# Refining a minibinder against an enamine/imine deaminase

The target is an enamine/imine deaminase from Pseudomonadota. Its binding site is a helical surface where acidic side chains lie beside small, nonpolar residues.

Target sequence: MSDIERSHTGTRMSQIVKHGDTIYLAGQVGTAGASVAQQTQDCLDKIDALLAEAGSDNTRILQCVIWLADMADFEEMNGVWDAWVPEGHAPARACGEAKLARPDLLVELIVTAAAK

Starting minibinder, 69 residues: ESEYERRLKKVFRKAEEASPEKREMYLRVLKALIIRAKRKGDKDALKAFREALEFLKELGVGEEFKELV

All structures and binding outcomes here come from computation, not measurement. Each round makes substitutions in the working design, the best binder so far.

Round 1. The substitutions are p.Lys22His and p.Leu33Ser, in binder helix 2. Lys22 forms a salt bridge with target Glu75, and Leu33 rests against target Ala83. Versus the working design, the variant is predicted to be a much weaker binder, and it is dropped. No reliable binding position emerges. Losing either the positive charge or the nonpolar contact could be responsible.

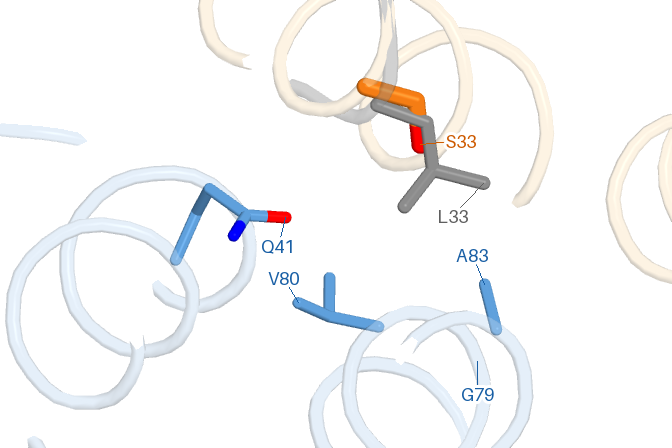
The p.Leu33Ser site, with the old side chain gray, the new one orange, and target Gln41, Gly79, Val80 and Ala83 blue. Only one of the repeated predictions is pictured each time, with dashes for its possible hydrogen bonds; the discussion ignores those that don't recur across predictions.

Round 2. This round pairs p.Tyr4Lys in helix 1 with p.Lys40Pro in helix 2. Tyr4 grazes target Gln41 and Ala83, and Lys40 grazes target Asp45. Next to the working design, the variant is expected to bind far worse. Its placement is uncertain. Proline may disrupt the helix, although its effect is not isolated.

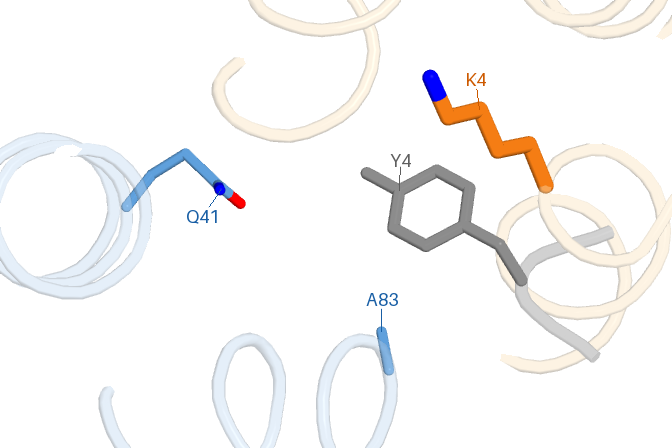
The p.Tyr4Lys site with target Gln41 and Ala83.

Round 3. Helix 1 receives p.Arg7Glu and helix 2 p.Arg39Met. Arg7 lies against target Ala83 and hydrogen-bonds to the backbone of target Val85, while Arg39 pairs with target Asp42. The model suggests that affinity ends up far lower than before, with no dependable pose. Removing two positive charges and adding a negative one plausibly suits this acidic surface poorly.

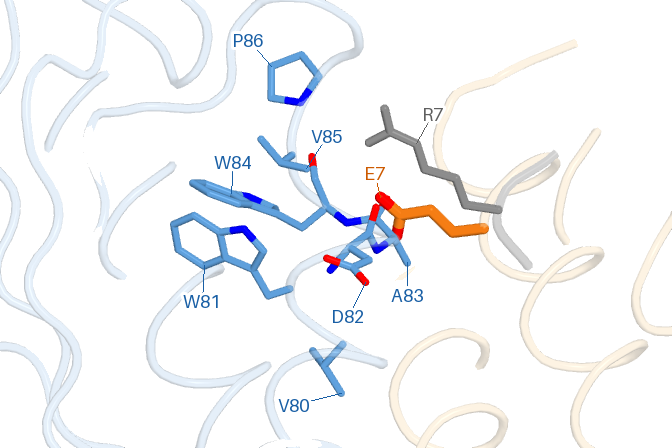
The p.Arg7Glu site, overlaid on the earlier pose, with target residues Val80 through Pro86.

Round 4. The substitutions are p.Glu3Leu in helix 1 and p.Leu33Phe in helix 2. Glu3 brushes target Pro86 and Glu87, and Leu33 contacts target Ala83. Predicted binding moves downward, so the starting design stays. Leu3 only skims target Glu87, and Phe33 finds no lasting contact. The ring may fit less well than leucine, though either change could contribute.

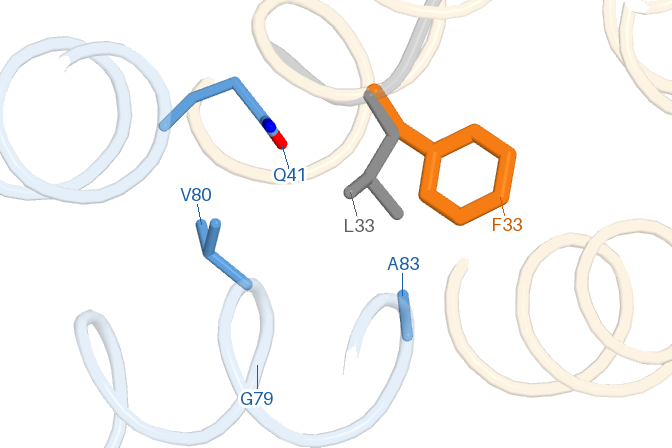
The p.Leu33Phe site with target Gln41, Gly79, Val80 and Ala83.

Round 5. Here p.Lys31Arg and p.Arg36Asn in helix 2 join p.Phe65Leu in helix 4. Of the old residues, only Arg36 steadily touches the target, at Gln41 and Asp45. Versus the working design, the variant is predicted to be the stronger binder, and all three substitutions are carried forward.

Asn36 hydrogen-bonds to target Gln38, Asp42 and Asp45 while resting against Gln41. Arg31 grazes target Gln38, and Leu65 makes no steady contact. As the pose shifts, binder Tyr4 gains a hydrogen bond to target Asp45, binder Arg7 a salt bridge to target Asp48, and binder Ile35 a contact with target Gln38. Binder Tyr26 loses its hydrogen bond to target Glu75, and binder Leu33 leaves target Ala83. Asparagine's short amide, which both donates and accepts hydrogen bonds, may favor this seating, but the credit belongs to the trio.

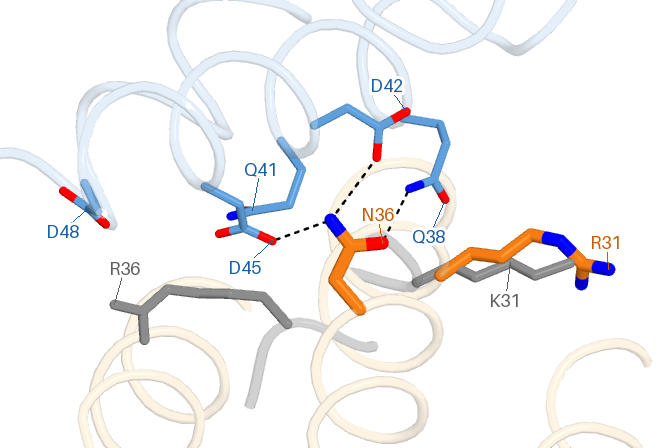
The p.Arg36Asn and p.Lys31Arg sites with target Gln38, Gln41, Asp42, Asp45 and Asp48.

Round 6. Helix 2 receives p.Lys22Gln, p.Arg28Leu and p.Leu33Glu. Lys22 and Arg28 form salt bridges with target Glu75 and Glu76 respectively, and Leu33 now rests on target Gln41. Next to the working design, the variant is computed to bind far worse and is discarded. It has no convincing pose, perhaps because both bridging charges disappear while a new carboxylate approaches an acidic site.

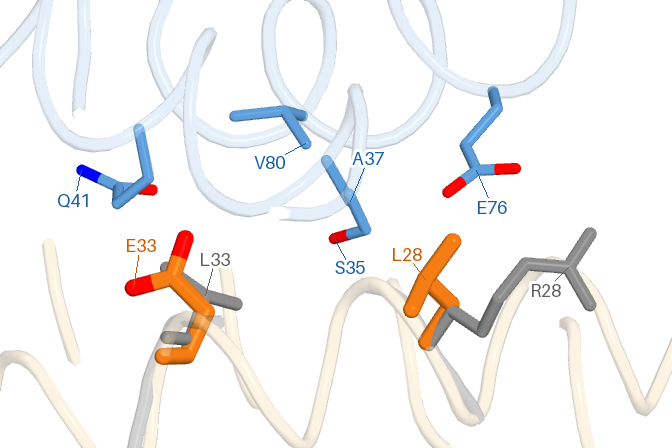
The p.Arg28Leu and p.Leu33Glu sites, overlaid on the earlier pose, with target Ala37, Gln41, Glu76 and Val80.

Round 7. This round combines p.Arg7Asn in helix 1 and p.Lys22Glu in helix 2. Arg7 bridges to target Asp48 and lies against Ala83 and Trp84, while Lys22 pairs with target Glu75. The model puts affinity far lower than before. The binder sits differently, with Asn7 against target Ala72 and Glu75, and Glu22 brushing target Ser35. Losing both salt bridges probably undermines the earlier arrangement.

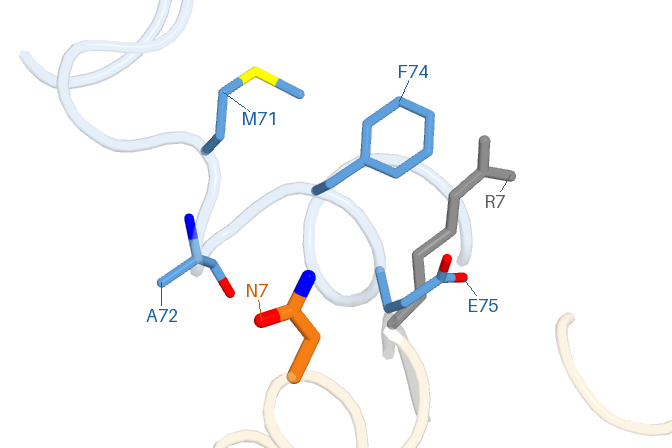
The p.Arg7Asn site, with the old binder overlaid on the new pose, beside target Met71, Ala72, Phe74 and Glu75.

Round 8. The single substitution is p.Val29Leu in helix 2, where valine sits against target Gly79 and Val80. Predicted binding falls sharply, and the binder cannot be placed with confidence. Glycine has no side chain and lets a neighboring helix approach closely, so the longer leucine may hold the helices apart.

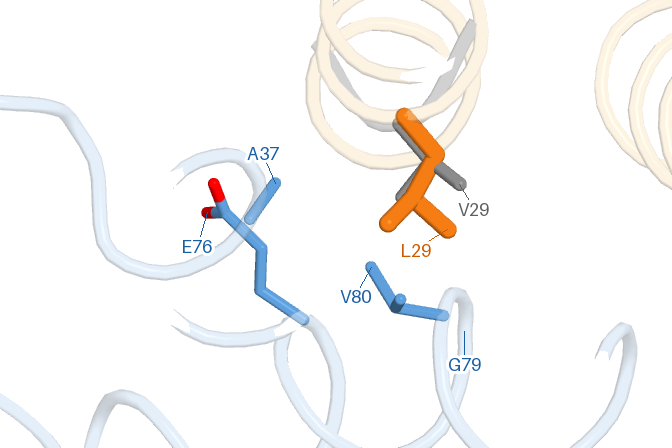
The p.Val29Leu site, overlaid on the earlier pose, with target Ala37, Glu76, Gly79 and Val80.

Round 9. The substitutions are p.Ile35Thr in helix 2, p.Gly62Ile in a loop and p.Leu65Tyr in helix 4. Only Ile35 has a steady target contact, with Gln38. Versus the working design, the variant is predicted to be the weaker binder and is set aside.

Thr35 only skims target Gln38, and the other new residues make no lasting contact. The shifted binder regains its Tyr26 and Leu33 contacts with target Glu75 and Ala83, and its Arg39 bridges to target Asp45. However, binder Tyr4, Arg7 and Asn36 lose their links to target Asp45, Asp48 and Gln38 respectively, which may be the more valuable set.

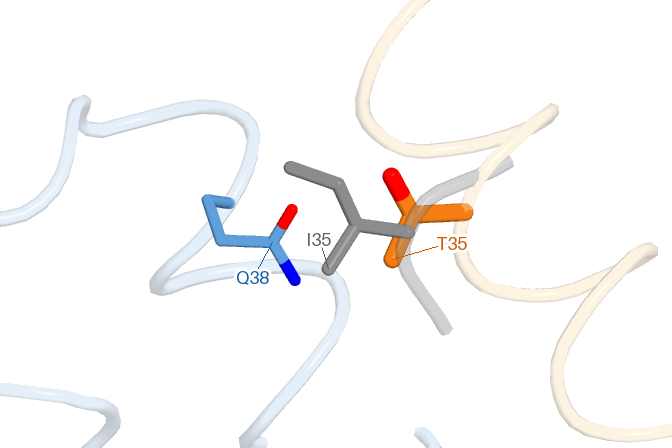
The p.Ile35Thr site with target Gln38.

Round 10. Helix 2 receives p.Met25Glu alone. Met25 lies along target Glu75 and Glu76. Next to the working design, the variant is expected to bind far worse, and it lacks a reliable pose. Methionine can cover the carbon stems of those glutamates, whereas another glutamate probably repels them.

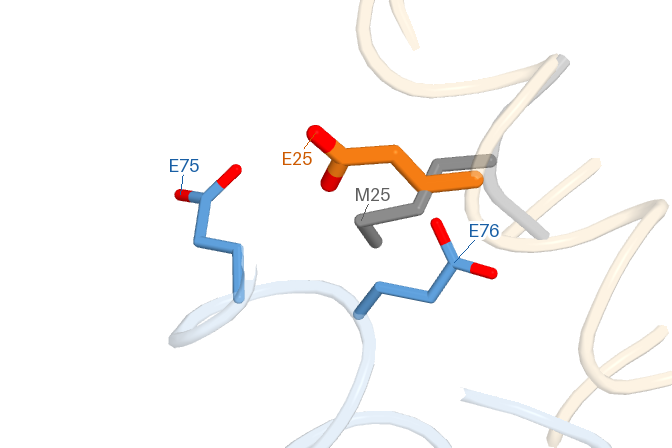
The p.Met25Glu site, overlaid on the earlier pose, with target Glu75 and Glu76.

Round 11. The substitution p.Val29Phe replaces the helix 2 valine that meets target Gly79 and Val80. The model suggests that this leaves affinity much lower than before. No trustworthy placement results. As with leucine, the likely difficulty is extra bulk where the helices come close.

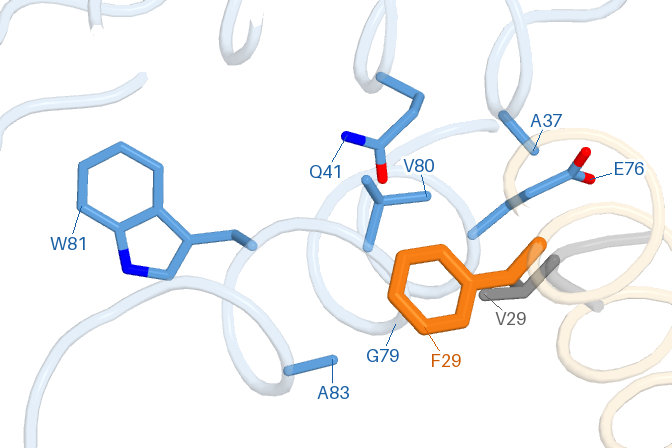
The p.Val29Phe site, overlaid on the earlier pose, with target residues including Gly79, Val80 and Ala83.

Round 12. This round combines p.Met25Ile, p.Val29Gln and p.Asn36Arg in helix 2. Met25 contacts target Glu75 and Glu76, Val29 meets target Gly79 and Val80, and Asn36 bonds to target Gln38, Asp42 and Asp45. Computed binding moves steeply downward, with the pose unresolved. Glutamine may be too long and polar for position 29, and arginine is unlikely to reproduce asparagine's bonds, but the three effects cannot be separated.

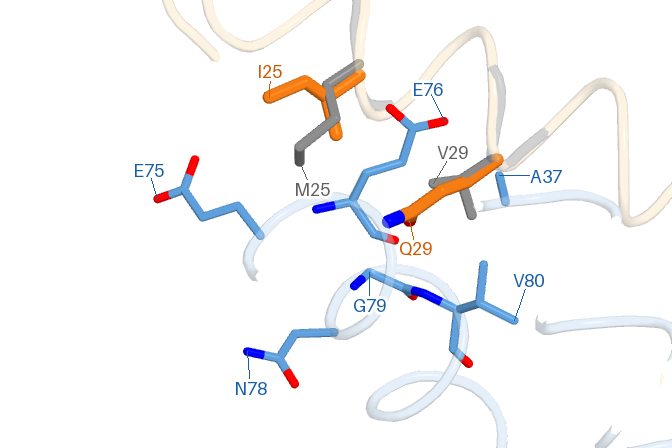
The p.Val29Gln and p.Met25Ile sites, overlaid on the earlier pose, with target Glu75, Glu76, Gly79 and Val80.

Round 13. The substitutions are p.Arg28Leu and p.Val29Ile, neighbors in helix 2. Arg28 pairs with target Glu76, and Val29 contacts target Gly79 and Val80. Versus the working design, the variant is modelled as a far weaker binder, without a dependable pose. Leucine cannot form the salt bridge, and even isoleucine's one extra carbon may crowd the interface.

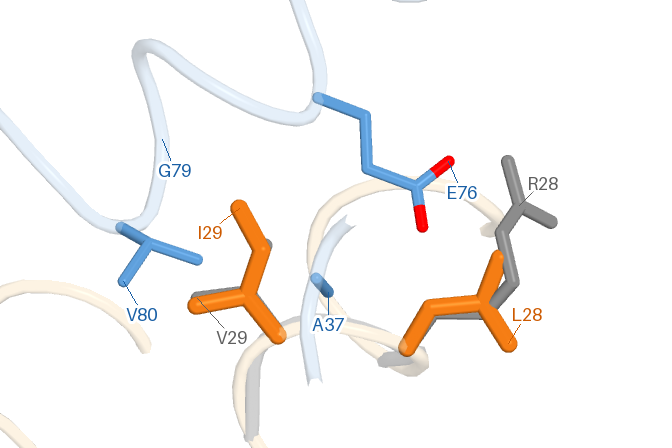
The p.Val29Ile and p.Arg28Leu sites, overlaid on the earlier pose, with target Ala37, Glu76, Gly79 and Val80.

Round 14. Helix 1 receives p.Lys10Arg and helix 2 p.Leu33Trp. Lys10 hydrogen-bonds to the backbone of target Asp82, and Leu33 touches target Gln41. Next to the working design, the variant is predicted to bind far worse.

Arg10 has no steady contact, while Trp33 rests on target Ala83. In the shifted pose, binder Arg7 trades target Asp48 and Trp84 for the Asp82 backbone, and binder Tyr4 loses its bond to target Asp45. Target Glu87 gains a salt bridge with binder Arg6 but also sits near the like-charged binder Glu3. The large indole may push the binder out of position, although Arg10 could contribute.

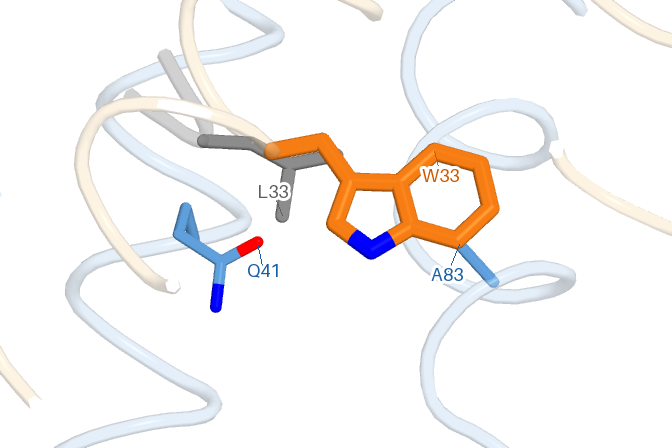
The p.Leu33Trp site with target Gln41 and Ala83.

Round 15. The single substitution is p.Leu8Ile in helix 1, where leucine has no steady target contact. The model suggests that affinity is higher than before, and this becomes the working design. Ile8 makes no steady contact either, but binder Tyr4 gains a hydrogen bond to target Gln41. The effect appears indirect, perhaps through altered packing of helix 1.

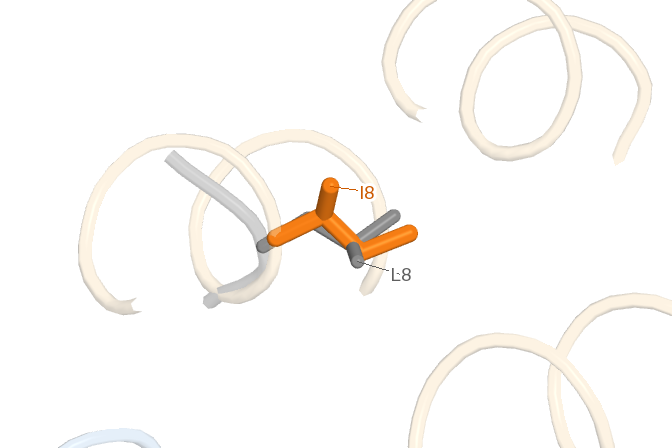
The p.Leu8Ile site, with no target residue near enough to draw.

Round 16. This round pairs p.Arg39Val in helix 2 with p.Arg50Lys in helix 3. Arg39 forms a salt bridge with target Asp42, while Arg50 has no lasting target contact. Predicted binding moves upward, and both substitutions are kept. Neither new residue steadily touches the target, and binder Tyr4 loses its bond to target Gln41. The contacts do not explain this gain.

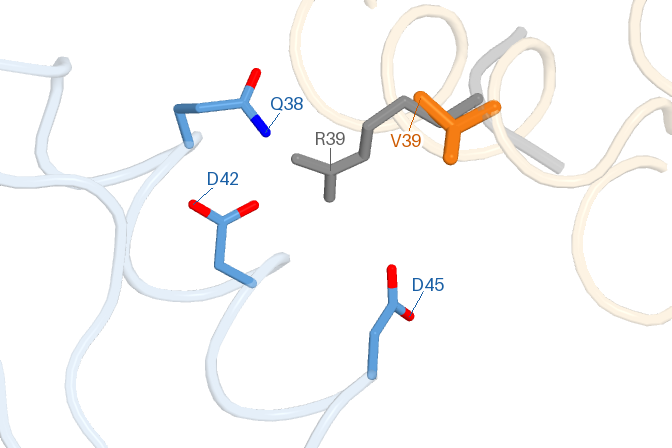
The p.Arg39Val site with target Gln38, Asp42 and Asp45.

Round 17. Here p.Arg7Phe in helix 1 joins p.Asn36Tyr and p.Lys40Asn in helix 2. Arg7 engages target Asp48, Ala83 and Trp84, Asn36 bonds to target Gln38, Asp42 and Asp45, and Lys40 brushes target Asp45. Versus the working design, the variant is expected to be a much weaker binder and is dropped. No reliable pose emerges, possibly because the aromatic rings cannot replace the salt bridge and compact hydrogen-bond network.

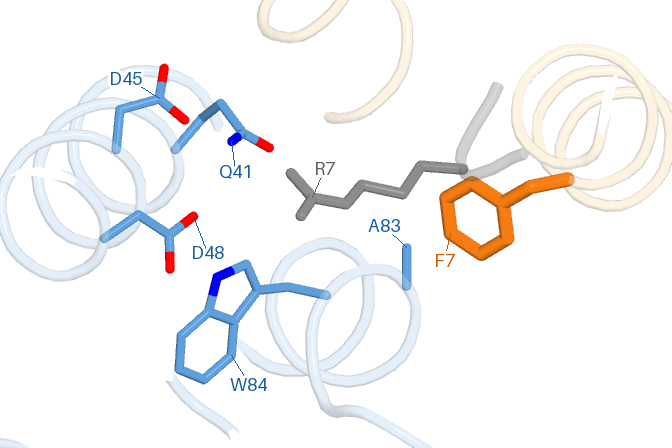
The p.Arg7Phe site, overlaid on the earlier pose, with target Gln41, Asp45, Asp48, Ala83 and Trp84.

The best design overall comes from round 16 and carries p.Leu8Ile, p.Lys31Arg, p.Arg36Asn, p.Arg39Val, p.Arg50Lys and p.Phe65Leu. It is predicted to bind far better than the start, with a confidently modelled interface.

Final sequence: ESEYERRIKKVFRKAEEASPEKREMYLRVLRALIINAKVKGDKDALKAFKEALEFLKELGVGEELKELV

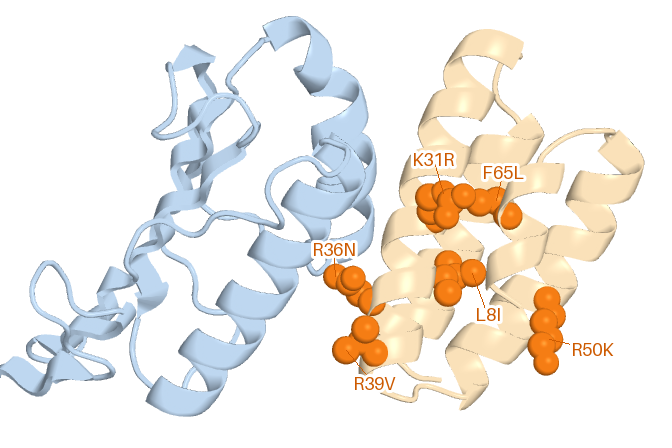
The final complex, with the target pale blue, the binder pale orange, and side chains that differ from the start as orange spheres.

Against this target, the predictions favor a close-fitting helix 2 supported by polar contacts from helix 1. Binder position 29 suits a small nonpolar side chain over target Gly79 and Val80, with valine preferred to every larger residue tried. Binder Ala32, never varied, meets target Ala37 and Gln38. On one side, the binder's uncharged Met25 lies along target Glu75 and Glu76, and its positive Arg28 pairs with that same Glu76. On the other, the short amide of binder Asn36 bonds to target Gln38, Asp42 and Asp45.

From binder helix 1, Tyr4 offers a hydrogen bond to target Asp45, and Lys10 one to the backbone of target Asp82. The long, positive Arg7 reaches target Asp48 while lying against Ala83 and Trp84.

The predictions argue most directly against extra bulk at binder position 29 and negative charge at 25. Combined substitutions also caution against removing positive charge at 7, 22 or 28, replacing Leu33, enlarging Asn36 or putting proline in helix 2. They do not favor keeping every salt bridge, since the one at position 39 appears dispensable, and they suggest that a position without steady target contact, such as 8, can still matter.